The target is a plasmid partition protein from Borreliaceae.

Target sequence: MRMIEGYSFYKVSEAQEILKNKFDYKITKSHLRYKLEVFECYIRIGNIMMIPEDFLKYLTLSLVLFKKNEKYKIEIKKEIKEKMPKFRELIKKG

Starting nanobody, numbered sequentially along the chain: DVQLVESGGGLVQPGGSLRLSCAASESIFSIYLLAWYRQGPGEQRELVAVIFSDGSTFYADSVKGRFTISRDNAKNMVYLLMSNLRPEDTAVYYCNRRNEGPWGQGTQVTVSS

Computed backbone of the complex, before any changes:
Amino acid sequence: MRMIEGYSFYKVSEAQEILKNKFDYKITKSHLRYKLEVFECYIRIGNIMMIPEDFLKYLTLSLVLFKKNEKYKIEIKKEIKEKMPKFRELIKKG
Amino acid sequence: DVQLVESGGGLVQPGGSLRLSCAASESIFSIYLLAWYRQGPGEQRELVAVIFSDGSTFYADSVKGRFTISRDNAKNMVYLLMSNLRPEDTAVYYCNRRNEGPWGQGTQVTVSS
């Protein structure tokens, strides 16, 4: 986990462990990276794919709560798109 | 095994307000998220609002700005404050920690003039 301006950012392996430990949701790193690409819910810090904590929550909603509901998937993607510029600005300053 | 009991429903006029309660049988402190769902007549159950253990929230677009989810860890309660109610908010409301059973009996909200 990395902290930037009070916001937490997670590696793929850390997100995988959170999903397993909090929700008993088992997902491979490969499949998780695929989901991150589908939702566009990551940012690169250097060459490392990092997930803002807010987006890990949205991903959890999609994978655990909404599952196959396409309406909520669209809503989640909209929320991520609206909030992503904030995190990109944080990375530029850090 | 956490049991969740919904209450606080009733009959209310359009534009009115109502607060629903979800009482947990155990501490909710360690529960990562709790959510309110609703099911209207002939409809599928849909998500309304979510509250995470850190207090952050998520709302379905249909209720944003009108509904507020909150929690009281000391009382093991989660609340849904519904304001500016509309006839389309008529439904049985459920709280759950996942979108799967078991479901409680729910609490009926009826918005009618």

Nothing here comes from a binding experiment: every structure and outcome is a computed prediction.

## Variant 1: position 99

Q: What does N99S, in the binder's CDR3, do to the starting design?

A: It is predicted to be neutral. Like asparagine, serine hydrogen-bonds to the backbone of target L65 and packs against that residue, so the smaller polar side chain appears to do the same job. The starting design remains the current lead.

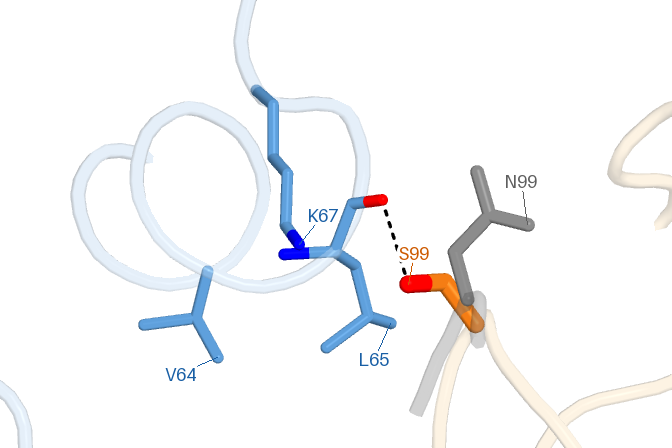
N99S beside target V64, L65 and K67, with the old side chain in gray, the new one in orange and target residues in blue. These views use one predicted model apiece and draw its polar contacts as dashes; some don't hold up in repeat predictions, and the text doesn't count them.

## Variant 2: position 52

Q: How does F52M fare in CDR2?

A: It ranks higher and becomes the current lead. Flexible methionine keeps the ring's contacts with target K57 and L61, but the pose shifts. Binder L33 trades target L65 for T60 and V64, binder Y37 replaces L47 against target F66, and binder E46 loses its salt bridge to target K71. The predicted gain may come from this repacking.

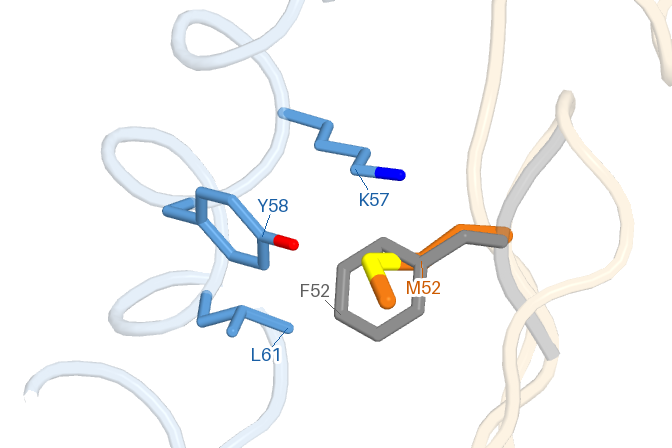
F52M near target K57, Y58 and L61, with the old binder laid onto the new pose.

## Variant 3: positions 32, 58 and 99

Q: What happens with Y32F/F58M/N99G, one edit in each CDR?

A: The predicted loss is large, and no reliable pose emerges. In the current lead, binder Y32 rests on target K22 and F23, binder F58 on target L61 and I76, and binder N99 hydrogen-bonds to the target backbone around L65. The edits remove a hydroxyl, a ring and an amide together, so none can be singled out.

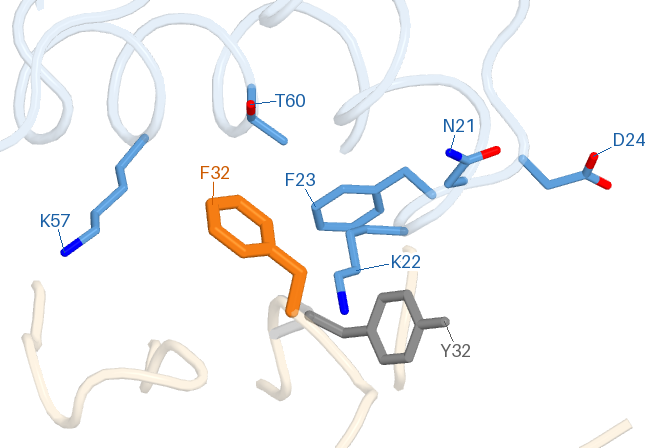
Y32F with target N21, K22, F23, D24, K57 and T60.

## Variant 4: positions 32, 52 and 101

Q: And Y32E/M52F/G101P, again spanning the CDRs?

A: This set is predicted to stabilize the complex, and all three edits carry forward. Binder E32 packs on target K22 and F23 as tyrosine did, while the restored F52 reaches target F23 as well as K57 and L61. The pose shifts, recovering the salt bridge from binder E46 to target K71. Binder P101 makes no lasting contact, though proline could stiffen CDR3. This comparison alone cannot divide the credit.

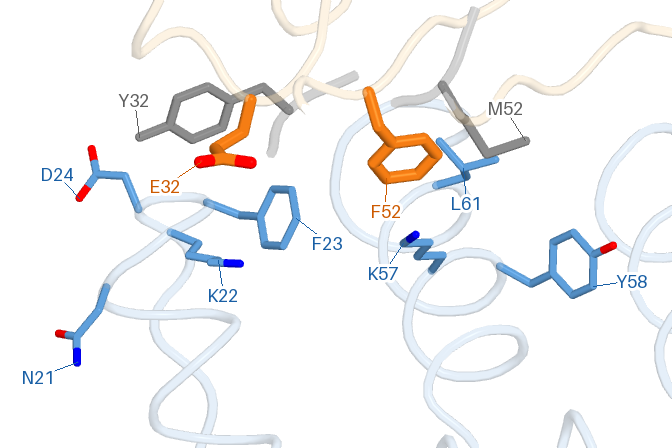
Y32E and M52F among target K22, F23, K57 and L61.

## Variant 5: positions 33, 98 and 100

Q: What is the effect of L33F/R98Y/E100V, in CDR1 and CDR3?

A: It ranks lower and is dropped. Binder F33 keeps leucine's partners, target F23 and L65, and position 100 stays clear of the target. Binder Y98 packs on target V64 and L65 but lacks arginine's hydrogen bond to the F23 backbone. Binder N99 also loses its bond to the target L65 backbone. Those missing polar anchors are a plausible cost.

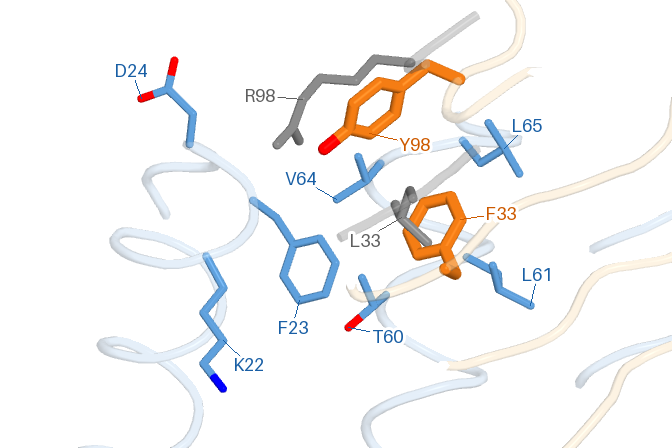
R98Y and L33F near target F23, V64 and L65.

## Variant 6: position 50

Q: How does the complex respond to V50H in CDR2?

A: The edit is predicted to be strongly deleterious. Valine sits against target L61 and L65, whereas histidine contacts V64 and hydrogen-bonds to Y72. The pose moves, pulling binder L33 off target F23 and L65. A larger, polar ring probably fits poorly against the two leucines, and its new bond does not compensate.

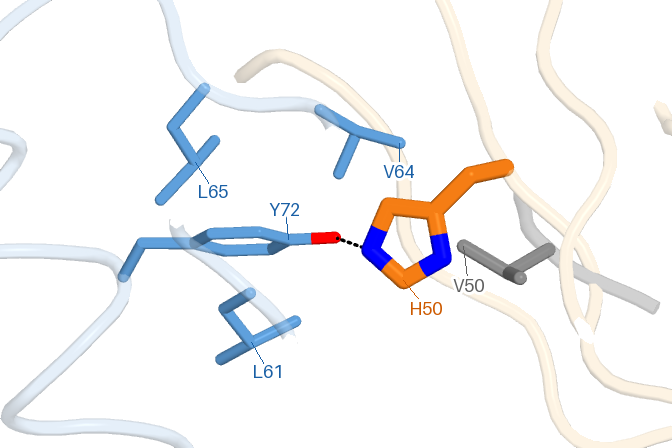
V50H with target L61, V64, L65 and Y72.

## Variant 7: positions 32, 34 and 100

Q: Where does E32H/L34I/E100R, in CDR1 and CDR3, rank?

A: Far below the current lead. Binder H32 leaves target K22, keeps F23 and reaches K57 and T60, hydrogen-bonding to the threonine. Neither position 34 nor 100 contacts the target steadily, before or after. Meanwhile, binder L33 loses target F23 and L65, and binder L47 loses target F66, which suggests that the hydrophobic packing is disturbed.

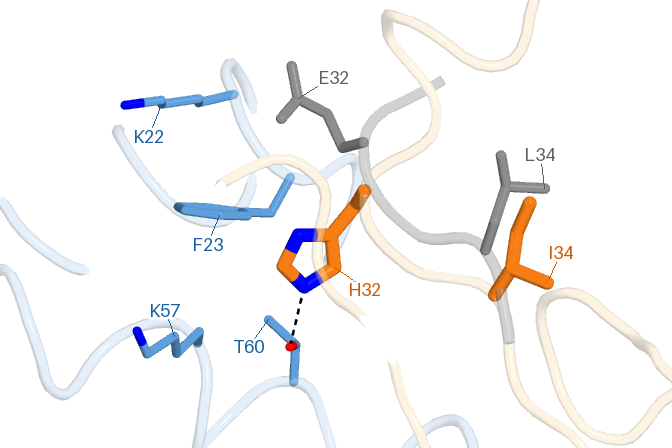
E32H and L34I with target K22, F23, K57 and T60.

## Variant 8: position 32

Q: What does E32H do by itself?

A: It is predicted to be neutral, so E32 stays. This time histidine packs on target K22 and F23 just as glutamate does. A negative charge therefore seems unnecessary here, and the previous variant's loss probably involves L34I, E100R or the combination.

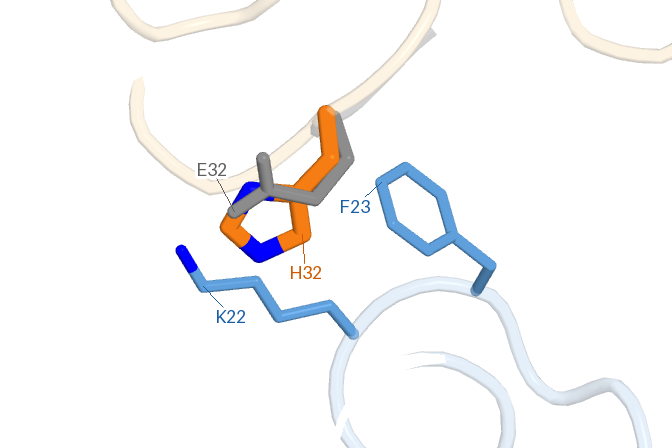
E32H against target K22 and F23.

## Variant 9: position 52

Q: What does F52M do in the current lead?

A: It is expected to hurt, and F52 stays. Methionine holds on to target F23 and K57 but loses L61, which the ring also covers. The same edit ranked higher in the starting design, where it kept L61 and the pose shifted. Its value evidently depends on the rest of the binder, which now carries E32 and P101.

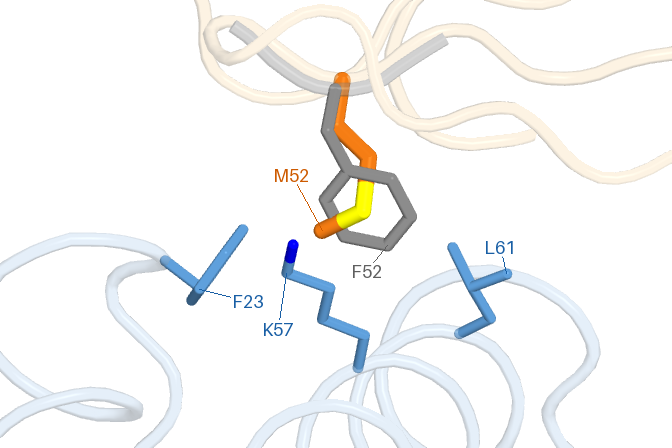
F52M beside target F23, K57 and L61.

## Variant 10: position 58

Q: How does F58W, in the binder's CDR2, compare?

A: It is a predicted gain and joins the current lead. Tryptophan retains phenylalanine's packing on target Y58, L61, F66 and I76, extends to Y72 and hydrogen-bonds to E79. The indole likely suits this site because it offers a broad face to a hydrophobic patch and an NH to the neighboring acid.

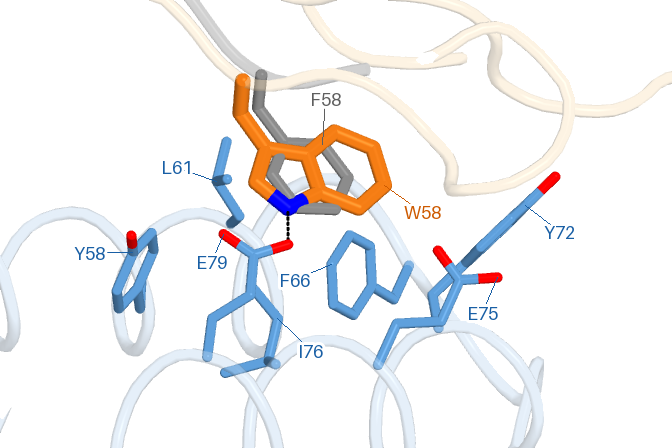
F58W among target Y58, L61, F66, Y72, E75, I76 and E79.

## Variant 11: positions 33, 54 and 56

Q: What comes of L33I/D54Y/S56T, in CDR1 and CDR2?

A: It is predicted to destabilize the complex substantially. Binder I33 keeps target F23 and L65 but loses V64. Binder Y54 only grazes target K57, where aspartate made a salt bridge. Binder T56 packs on that lysine but moves its hydrogen bond from it to the target's own D54. Binder W58 also loses its bond to target E79. Any of these losses could contribute.

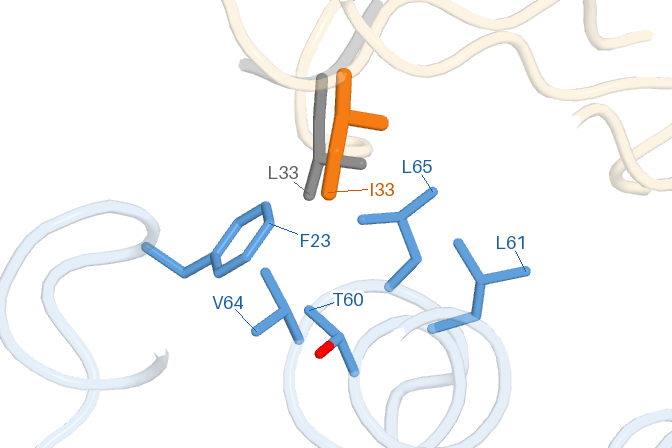
L33I with target F23, T60, L61, V64 and L65.

## Variant 12: positions 32, 52 and 97

Q: What about E32W/F52L/R97I, touching all three CDRs?

A: It ranks far lower, and its placement on the target is uncertain. In the current lead, binder E32 and F52 both contact target F23, while binder R97 just brushes target L65. Adding bulk at 32 while shrinking 52 may spoil the fit around F23, but without a trustworthy pose this is conjecture.

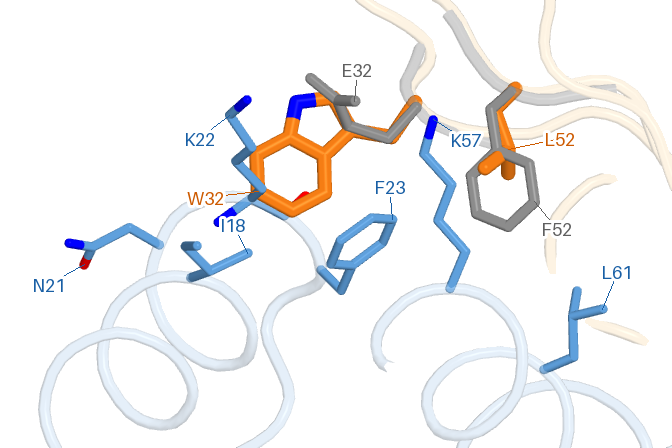
E32W and F52L near target K22, F23, K57 and L61, with the variant laid onto the earlier design's pose.

## Variant 13: position 54

Q: What follows from D54G in CDR2?

A: A large predicted loss. Binder D54 forms a salt bridge with target K57 but also lies near the like-charged target E53. Glycine removes both interactions and makes no steady contact. The bridge apparently outweighs the repulsion, although glycine may also loosen the loop.

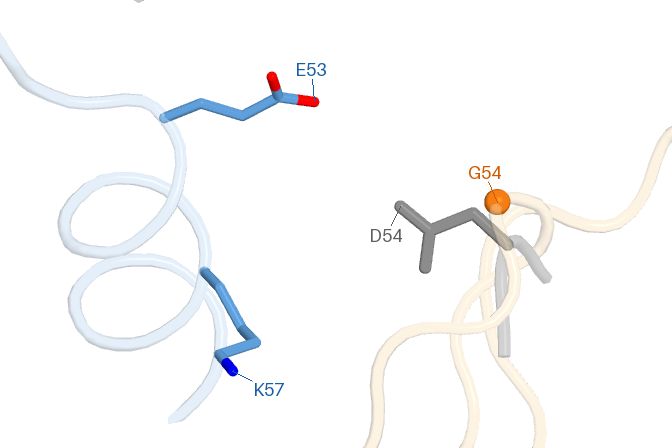
D54G next to target E53 and K57.

## Variant 14: position 33

Q: How does L33E fare in CDR1?

A: It is expected to hurt considerably. Leucine nestles against target F23, V64 and L65; glutamate keeps F23 and L65 but loses V64. The likely problem is a carboxylate partly shielded from water by nonpolar neighbors, with no opposite charge to pair with.

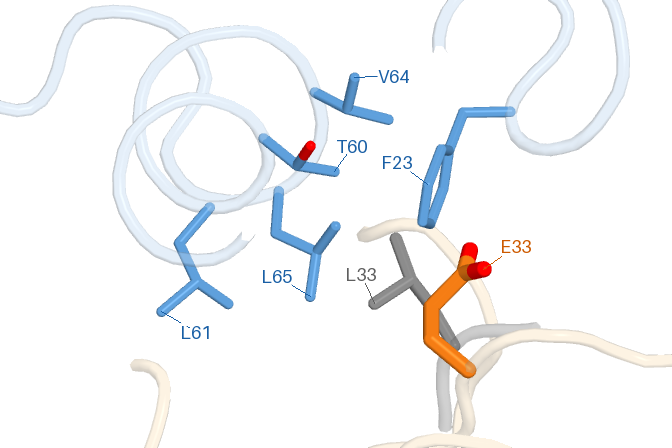
L33E amid target F23, T60, L61, V64 and L65.

## Variant 15: positions 32, 52 and 98

Q: What does E32R/F52Y/R98Y do across the three CDRs?

A: It ranks much lower. Binder R32 adds a salt bridge to target D24 and hydrogen bonds to the N21 and K22 backbone. Binder Y52 bonds to target T60 and the K57 backbone but leaves L61. Binder Y98 contacts target L63, giving up V64 and the F23 backbone bond. As the pose shifts, binder L33 loses target F23 and L65. New polar contacts seem a poor exchange for that packing.

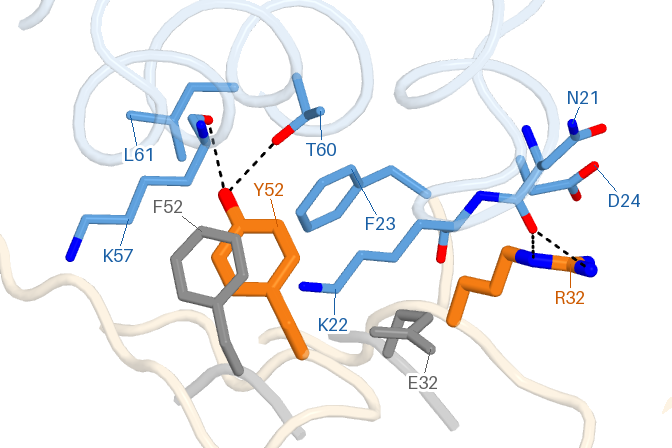
F52Y and E32R near target N21, K22, F23, D24, K57, T60 and L61.

## Variant 16: position 32

Q: What happens when E32Y restores the starting residue?

A: The reversal is predicted to be strongly deleterious. Tyrosine still packs on target K22 and F23, but binder L33 loses target V64 and binder R98 loses its bond to the target F23 backbone. Since histidine was tolerated alone, the larger ring may be unsettling its neighbors. This suggests Y32E contributed to variant 4's predicted gain.

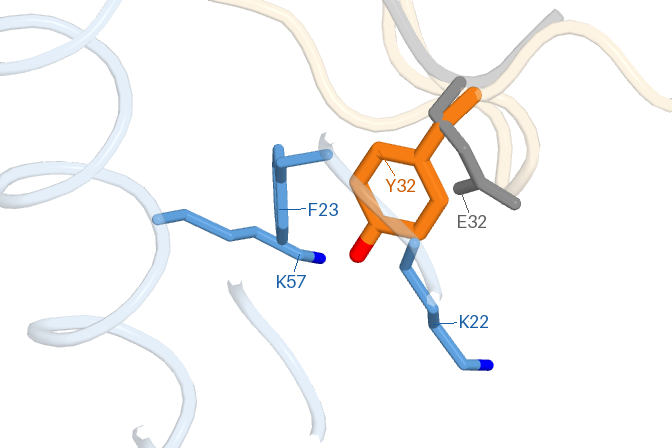
E32Y with target K22, F23 and K57.

## Variant 17: positions 50, 58 and 99

Q: How does V50A/W58L/N99L, in CDR2 and CDR3, compare?

A: It is a large predicted loss, with no dependable pose. The edits shrink binder V50, which contacts target L61 and L65, remove the indole spanning the patch around target F66, and take away the amide near the target L65 backbone. Less packing and fewer hydrogen-bonding groups could both matter, but their effects cannot be separated.

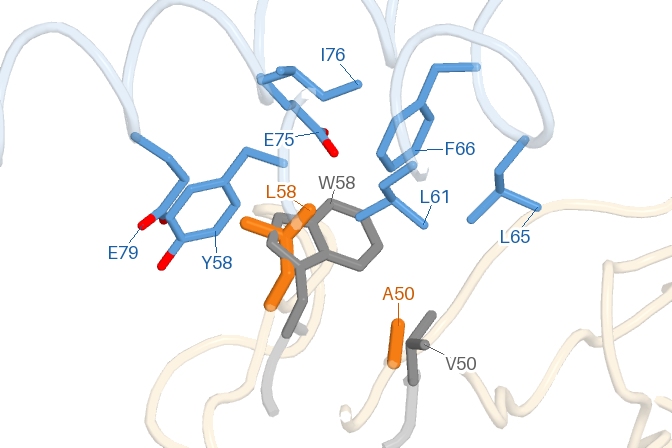
W58L and V50A near target Y58, L61, L65, F66, I76 and E79.

## Variant 18: positions 33, 52 and 54

Q: What is the result of L33Y/F52L/D54E, in CDR1 and CDR2?

A: It ranks far lower, and the model finds no convincing way to seat it. Binder position 33, against target F23, V64 and L65, becomes bulkier and more polar. Position 52 loses its ring, and the acid paired with target K57 grows longer. Each could disturb the fit, but no contacts are available to tell which does.

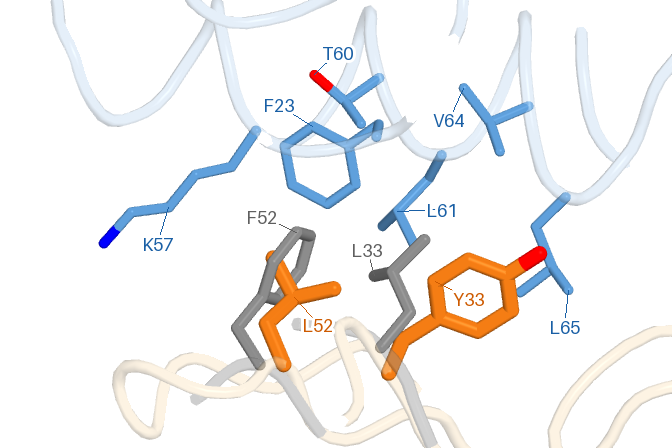
L33Y and F52L with target F23, K57, T60, L61, V64 and L65.

## What this target wants

The best design is variant 10, which carries Y32E/F58W/G101P relative to the start. It ranks far higher than the starting nanobody, and its predicted interface is confident.

Final sequence: DVQLVESGGGLVQPGGSLRLSCAASESIFSIELLAWYRQGPGEQRELVAVIFSDGSTWYADSVKGRFTISRDNAKNMVYLLMSNLRPEDTAVYYCNRRNEPPWGQGTQVTVSS

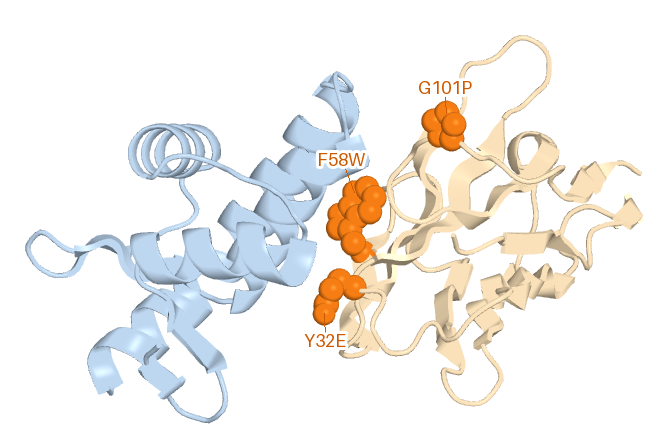
The whole final complex, with the target in pale blue, the binder in pale orange and side chains that differ from the start as orange spheres.

The predictions favor a hydrophobic center on the binder: leucine at 33 against target F23, V64 and L65, valine at 50 against target L61 and L65, and tryptophan at 58 covering the patch around target F66 and Y72 while bonding to E79. Phenylalanine beats methionine at 52 once E32 and P101 are present. At 32, glutamate or histidine is preferred to tyrosine. The contribution of P101 is never isolated.

Around that center, the predictions favor keeping binder D54 paired with target K57. Binder R98 and N99 hydrogen-bond to the target backbone, and serine substitutes at 99 in the starting design. The framework takes part too, though it is never edited: binder L47 packs on target F66 and Y72, while binder E46 and K64 form salt bridges with target K71 and E79, respectively.

The predictions argue against a charge at 33, a bulky polar residue at 50, removing the side chain at 54, and gaining hydrogen bonds at the expense of the central packing.